Client: What chemical problem does this site on the C1q domain-containing protein pose?

Consultant: A binder has to cover a surface made mostly of strands, where aromatic and aliphatic side chains lie among acidic groups and polar backbone atoms. All the structures and binding outcomes we discuss are computed, not measured.

Client: The target sequence is VAFYAGLKNPHEGYEVLKFDDVVPNLGNNYDATSKFTCNIPGTYFFTYHVLMRGGDGTSMWADLCKNGQVRASAIAQDADQNYDYASNSVILHLDAGDEVFIKLDGGKAHGGNSNKYSTFSGFIIYSD

The starting design, a 64-residue minibinder with two helices, is QRARERFMRALKRFIRKELRSARGRLRFLKRRYAEAPPEERAHLRRKIADYRNAIASLEAFLAQ

A model of the two together, with the target as the first chain:
């Protein structure tokens, strides 16, 4: 089980990030519109990188959620005029039916078409 | 199984790099919390806890 997907379109506010530029989706567990749904219970690695659409001195927060609960958070800030990413990595145990997704918690995420500026990836390390 | 062993070594090396980055962000957030007006502190406290949880998950994996 493994997936790697990019963010095509910009997002802002408080919404699930739709990483719909899907590259591999081994096991077919990632819904290209919103989320990873676990079929094989096990220990999983997730990592994500969200490019801020900034230029106005604001912040962007991107949360990794398991079943709606925030399990990792990331901040990007437009304070120094450099490119900044909200990114983090987490290891989670998942049971069948658990859902993992990235949610914007304020700010603006840049769309990248097929350029993979923002990405969401995961894979199984151990099955139960 | 040689391939799996190489993969696991590469993953652990990557996770150690991720830990350095996350620990740096956590220090940044703690400074921001210390300087924040009261109305921002509850939000920052929750985000700091989320960073600590992600860090703890990576540390637990490396300790196995």
């Amino acid at each position: 089980v493994a997936f790697y997907a990019g963010l095509k379109n910009p997002h802002e506010g408080y919404e699930v990030l739709k990483f719909d530029d899907v590259v591999p989706n081994l096991g077919n567990n990632y819904d290209a519109t919103s989320k990873f749904t676990c079929n094989i219970p096990g220990t999983y690695f997730f990592t994500y990188h969200v490019l801020m659409r900034g230029g106005d001195g604001t912040s962007m927060w991107a949360d990794l959620c398991k079943n709606g609960q925030v399990r990792a958070s990331a901040i990007a800030q437009d304070a120094d005029q450099n490119y900044d990413y909200a990114s983090n990595s987490v290891i989670l145990h998942l049971d069948a039916g658990d859902e993992v997704f990235i949610k914007l918690d304020g700010g603006k995420a840049h769309g990248g078409n097929s350029n993979k500026y923002s990405t969401f990836s995961g894979f199984i390390i151990y099955s139960d | 199984q040689r391939a799996r062993e190489r993969f696991m070594r590469a993953l652990k090396r990557f996770i150690r790099k991720e830990l350095r980055s996350a620990r740096g962000r956590l220090r940044f957030l703690k400074r921001r919390y210390a300087e924040a007006p009261p109305e921002e502190r509850a939000h920052l406290r929750r985000k700091i806890a989320d960073y600590r949880n992600a860090i703890a998950s990576l540390e637990a994996f490396l300790a196995q």

What does K47N do? The binder's Lys47, in the second helix, lies against the target's Trp61 and forms salt bridges with Asp63 and Asp105.

Consultant: Predicted affinity decreases sharply, and no reliable binding arrangement emerges. Asparagine is short and neutral, so it probably cannot both cover the indole and pair with the acids.

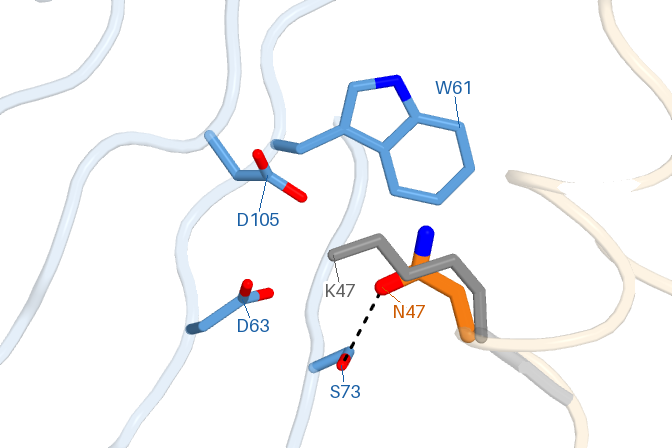
K47N near Trp61, Asp63 and Asp105, with the old side chain gray, the new one orange and target residues blue. Dashes in these pictures mark polar contacts in a single prediction; some don't hold up in repeat predictions, and the text doesn't count them.

Client: And H43F? The binder's His43 also rests on the target's Trp61.

Consultant: The modelled interaction gets stronger, making this variant the incumbent, our best design so far. Phe43 keeps that contact, and its less polar ring probably suits the indole better. The binder's Asp50 now sits near the target's like-charged Asp63.

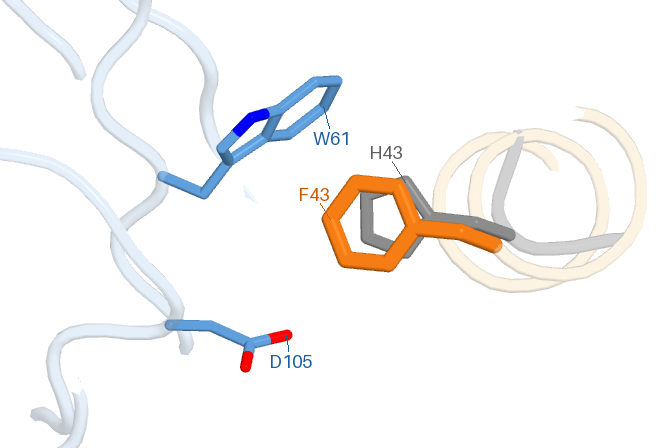
H43F with the target's Trp61 and Asp105.

Client: What about Y51F? The binder's Tyr51 contacts the target's Ser73 and Ala74 and hydrogen-bonds to the Ile75 backbone.

Consultant: That is expected to hurt, so tyrosine stays. Phe51 touches Ser73 and Asn88 but loses the hydrogen bond. Several first-helix contacts go too, including binder Arg25's salt bridge to target Asp84, suggesting that the hydroxyl helps position the whole binder.

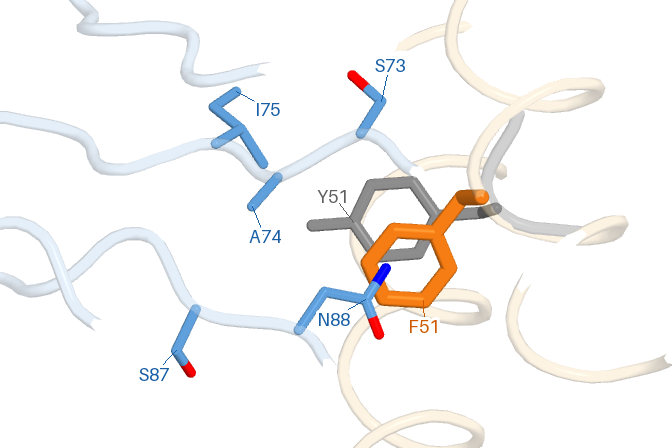
Y51F with the target's Ser73, Ala74, Ile75 and Asn88.

Client: How does K47E fare, replacing the lysine that meets the target's Trp61, Asp63 and Asp105?

Consultant: The modelled interaction gets far weaker, with no dependable placement. Glutamate would bring negative charge toward the aspartates, likely turning attraction into repulsion.

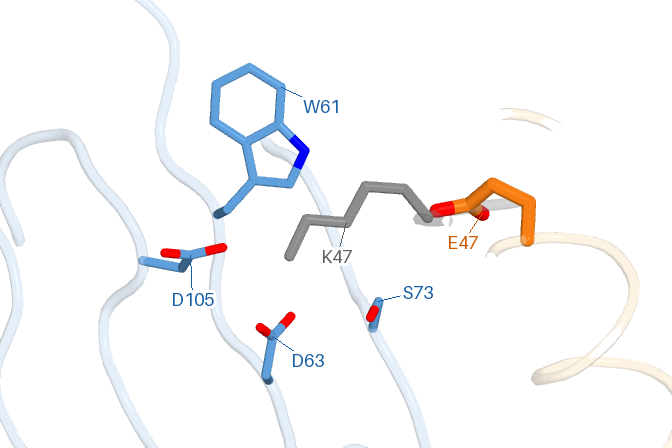
K47E with the target's Trp61, Asp63 and Asp105.

Client: In the incumbent's first helix, Arg32 hydrogen-bonds to the target's Ser59 and Gln77. What happens with R32K?

Consultant: Predicted affinity hardly moves, and arginine remains. Lys32 keeps the Gln77 bond, drops Ser59 and leans on the target's Ile75, which binder Leu29 stops touching. These exchanges may roughly cancel.

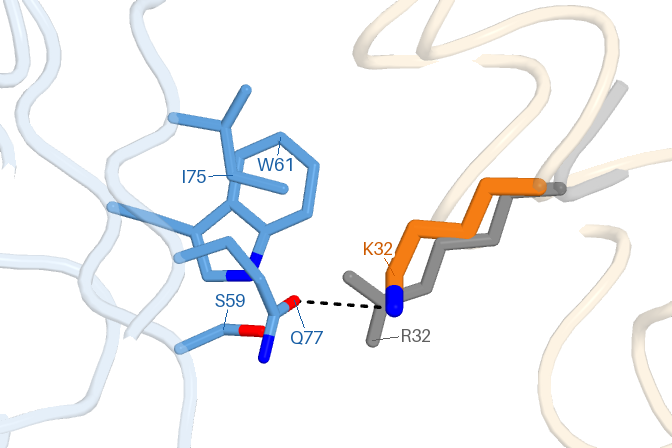
R32K with the target's Ser59, Ile75 and Gln77.

Client: And S57Y? The binder's Ser57 sits against the target's Ile91 and hydrogen-bonds to its backbone.

Consultant: This is expected to hurt badly, and the complex becomes uncertain. Serine can bond where helix and strand approach closely, whereas a tyrosine ring probably has no room.

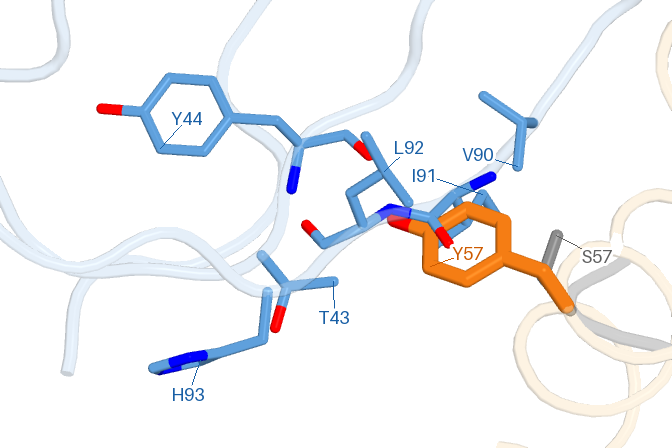
S57Y laid onto the earlier design's pose, with the target's Val90, Ile91 and Leu92.

Client: The binder's Phe61 covers the target's Ile91 and Ile125. What does F61N do?

Consultant: Predicted affinity decreases steeply, leaving no convincing pose. A small polar amide is presumably a poor partner for these greasy side chains.

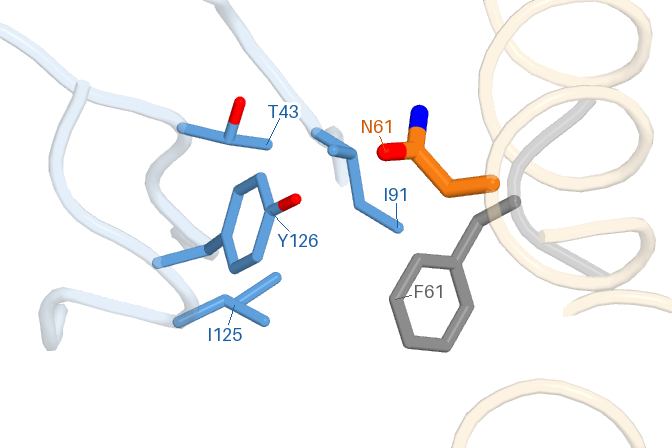
F61N with the target's Ile91 and Ile125.

Client: What about K47I, again at the lysine touching the target's Trp61 and neighboring aspartates?

Consultant: The modelled interaction gets much weaker, and its geometry is unresolved. Isoleucine offers hydrocarbon but no charge. Together with asparagine and glutamate, it suggests that this spot needs lysine's combination of reach and a positive tip.

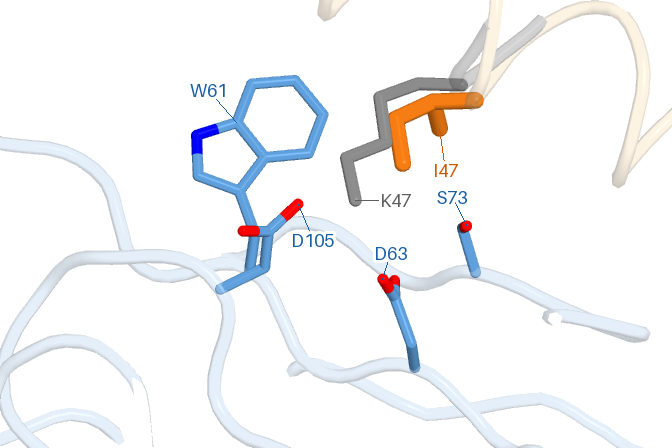
K47I laid onto the earlier design's pose, with the target's Trp61, Asp63 and Asp105.

Client: The binder's Leu58 nestles against the target's Ser89, Val90 and Ile91. How does L58W do?

Consultant: It is expected to hurt greatly, and the binder finds no trustworthy position. Tryptophan is hydrophobic too, but probably too bulky for the space leucine fills.

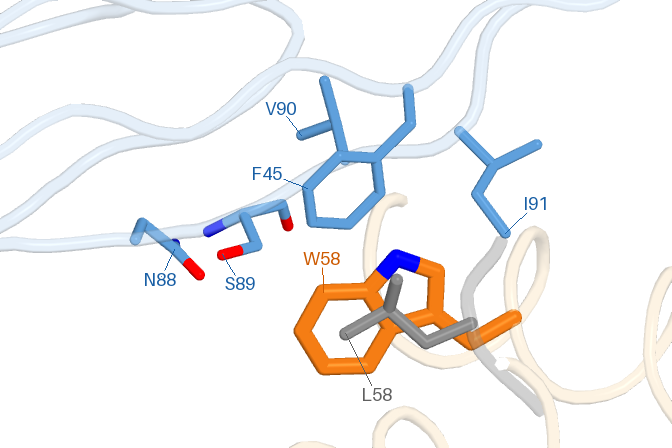
L58W with the target's Ser89, Val90 and Ile91.

Client: And F43N, changing the incumbent's phenylalanine on the target's Trp61?

Consultant: There is a large decrease in predicted affinity. Asn43 only grazes Trp61, and moving binder Asp50 away from target Asp63 does not compensate. The order of phenylalanine, histidine and then asparagine suggests a preference for a broad, nonpolar face.

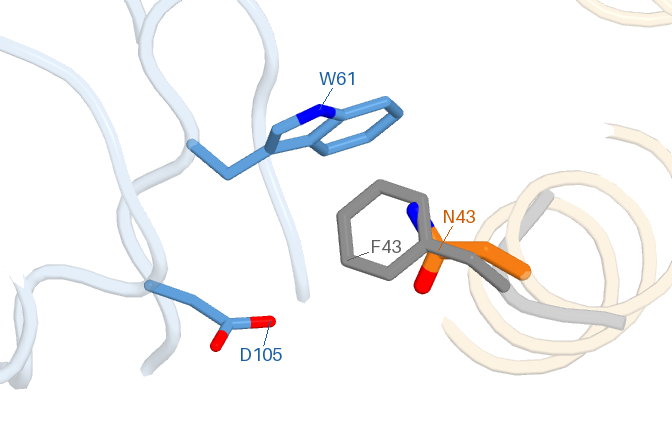
F43N with the target's Trp61 and Asp105.

Client: What about Q1S? Gln1, at the binder's tip, has no lasting contact with the target.

Consultant: Predicted affinity increases, and this variant becomes the incumbent. Ser1 has no lasting contact either, so the interface does not explain the gain.

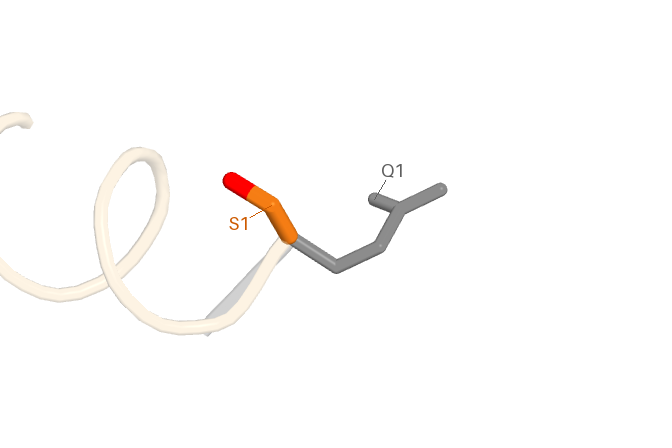
Q1S, with no target residue close enough to draw.

Client: The binder's Asp50 lies against the target's Val70, Ala72 and Ser73, close to Asp63. What does D50N do?

Consultant: The mutation is expected to help, and it joins the incumbent. Asn50 preserves the packing and adds a hydrogen bond to Ser73. Keeping the shape while removing the charge probably also relieves repulsion from Asp63.

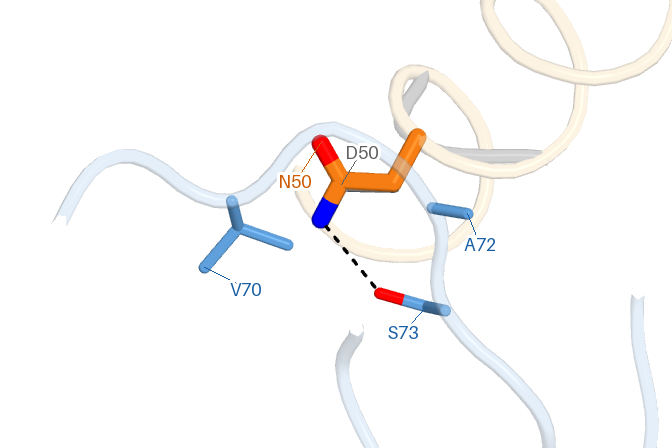
D50N with the target's Val70, Ala72 and Ser73.

Client: And A54E? The binder's Ala54 touches the target's Ala72 and Val90.

Consultant: The modelled interaction gets far weaker. Glu54 hydrogen-bonds to the target's Asn88 but gives up alanine's packing. Binder Asn50 also loses Ala72, and binder Leu11 loses Phe45 and Phe123. A long, charged side chain in this tight, nonpolar spot seems to shift both helices.

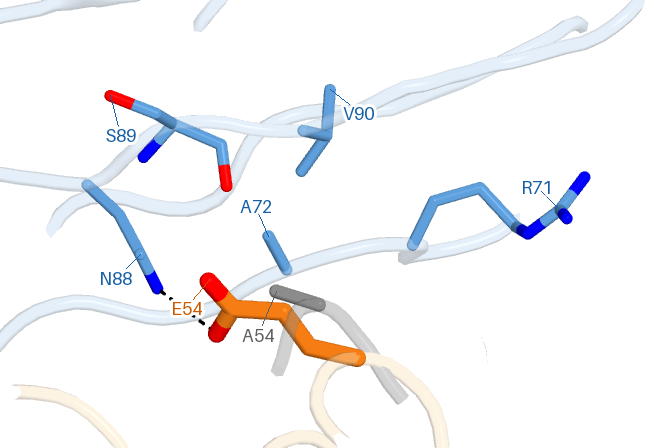
A54E with the target's Ala72, Asn88 and Val90.

Client: In the first helix, Leu11 reaches the target's Phe45, Phe123 and Ile125. How does L11V compare?

Consultant: Predicted affinity decreases, so leucine stays. Val11 retains only Phe123, apparently being too short to span the patch. A new contact between binder Phe28 and target Ile75 does not make up for it.

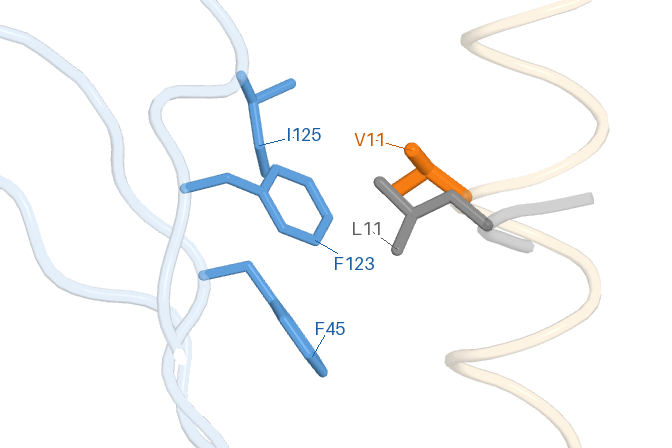
L11V with the target's Phe45, Phe123 and Ile125.

Client: What about F14L, where the binder's Phe14 rests on the target's Phe45?

Consultant: The modelled interaction is about as strong as before, and the incumbent stands. Leu14 still meets Phe45, while binder Arg25 gains a hydrogen bond to the target's Ile75 backbone. Hydrophobic contact may be enough here, without a ring.

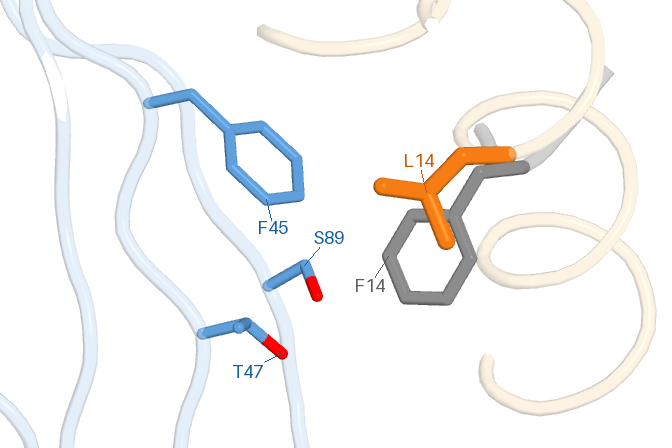
F14L with the target's Phe45, Thr47 and Ser89.

Client: And F7M? The binder's Phe7 lies against the target's Phe123.

Consultant: It is expected to make little difference, so Phe7 is kept. Met7 scarcely reaches Phe123, which suggests that this contact contributes little.

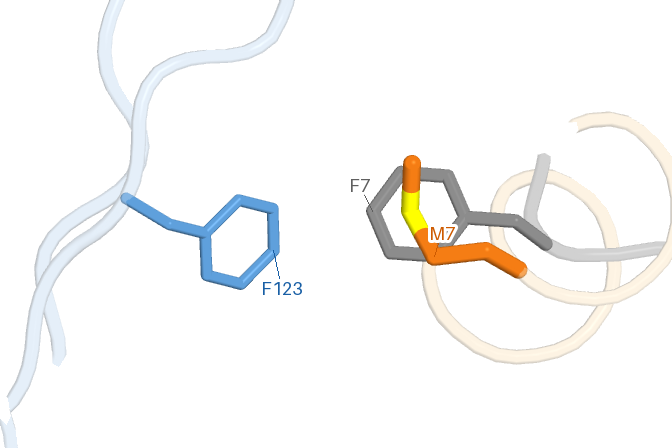
F7M with the target's Phe123.

Client: Which design comes out best overall?

Consultant: The one carrying Q1S, H43F and D50N. Its predicted affinity is far higher than the starting design's, and its interface is modelled with confidence.

Its sequence is SRARERFMRALKRFIRKELRSARGRLRFLKRRYAEAPPEERAFLRRKIANYRNAIASLEAFLAQ

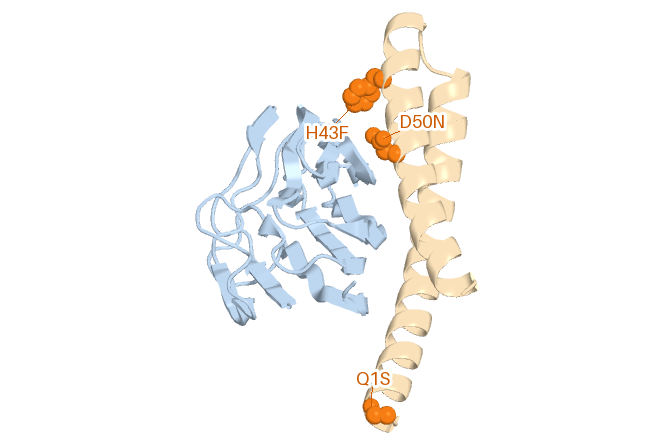
The final complex, with the target pale blue, the binder pale orange and side chains that differ from the start as orange spheres.

Client: So what does this target want from a binder?

Consultant: The predictions favor a second helix that closely matches the strands. That means a nonpolar ring at binder position 43 against the target's Trp61, and Lys47 reaching across that indole to Asp63 and Asp105. Nearby, neutral Asn50 suits the target's Ser73, and Tyr51 offers its hydroxyl to the Ile75 backbone. Small Ala54 and Ser57 and medium-sized Leu58 fit along the target's Val90 and Ile91, while Phe61 covers Ile91 and Ile125.

On the first helix, they favor leucine's reach at position 11 into the target's Phe45, Phe123 and Ile125 patch. Binder positions 7, 14 and 32 look more forgiving, at least of the conservative mutations tried. The changes to avoid, by these predictions, are losing the positive charge at 47, placing acids near the target's aspartates, adding bulk at 54, 57 or 58, and swapping the rings at 43 or 61 for small polar groups.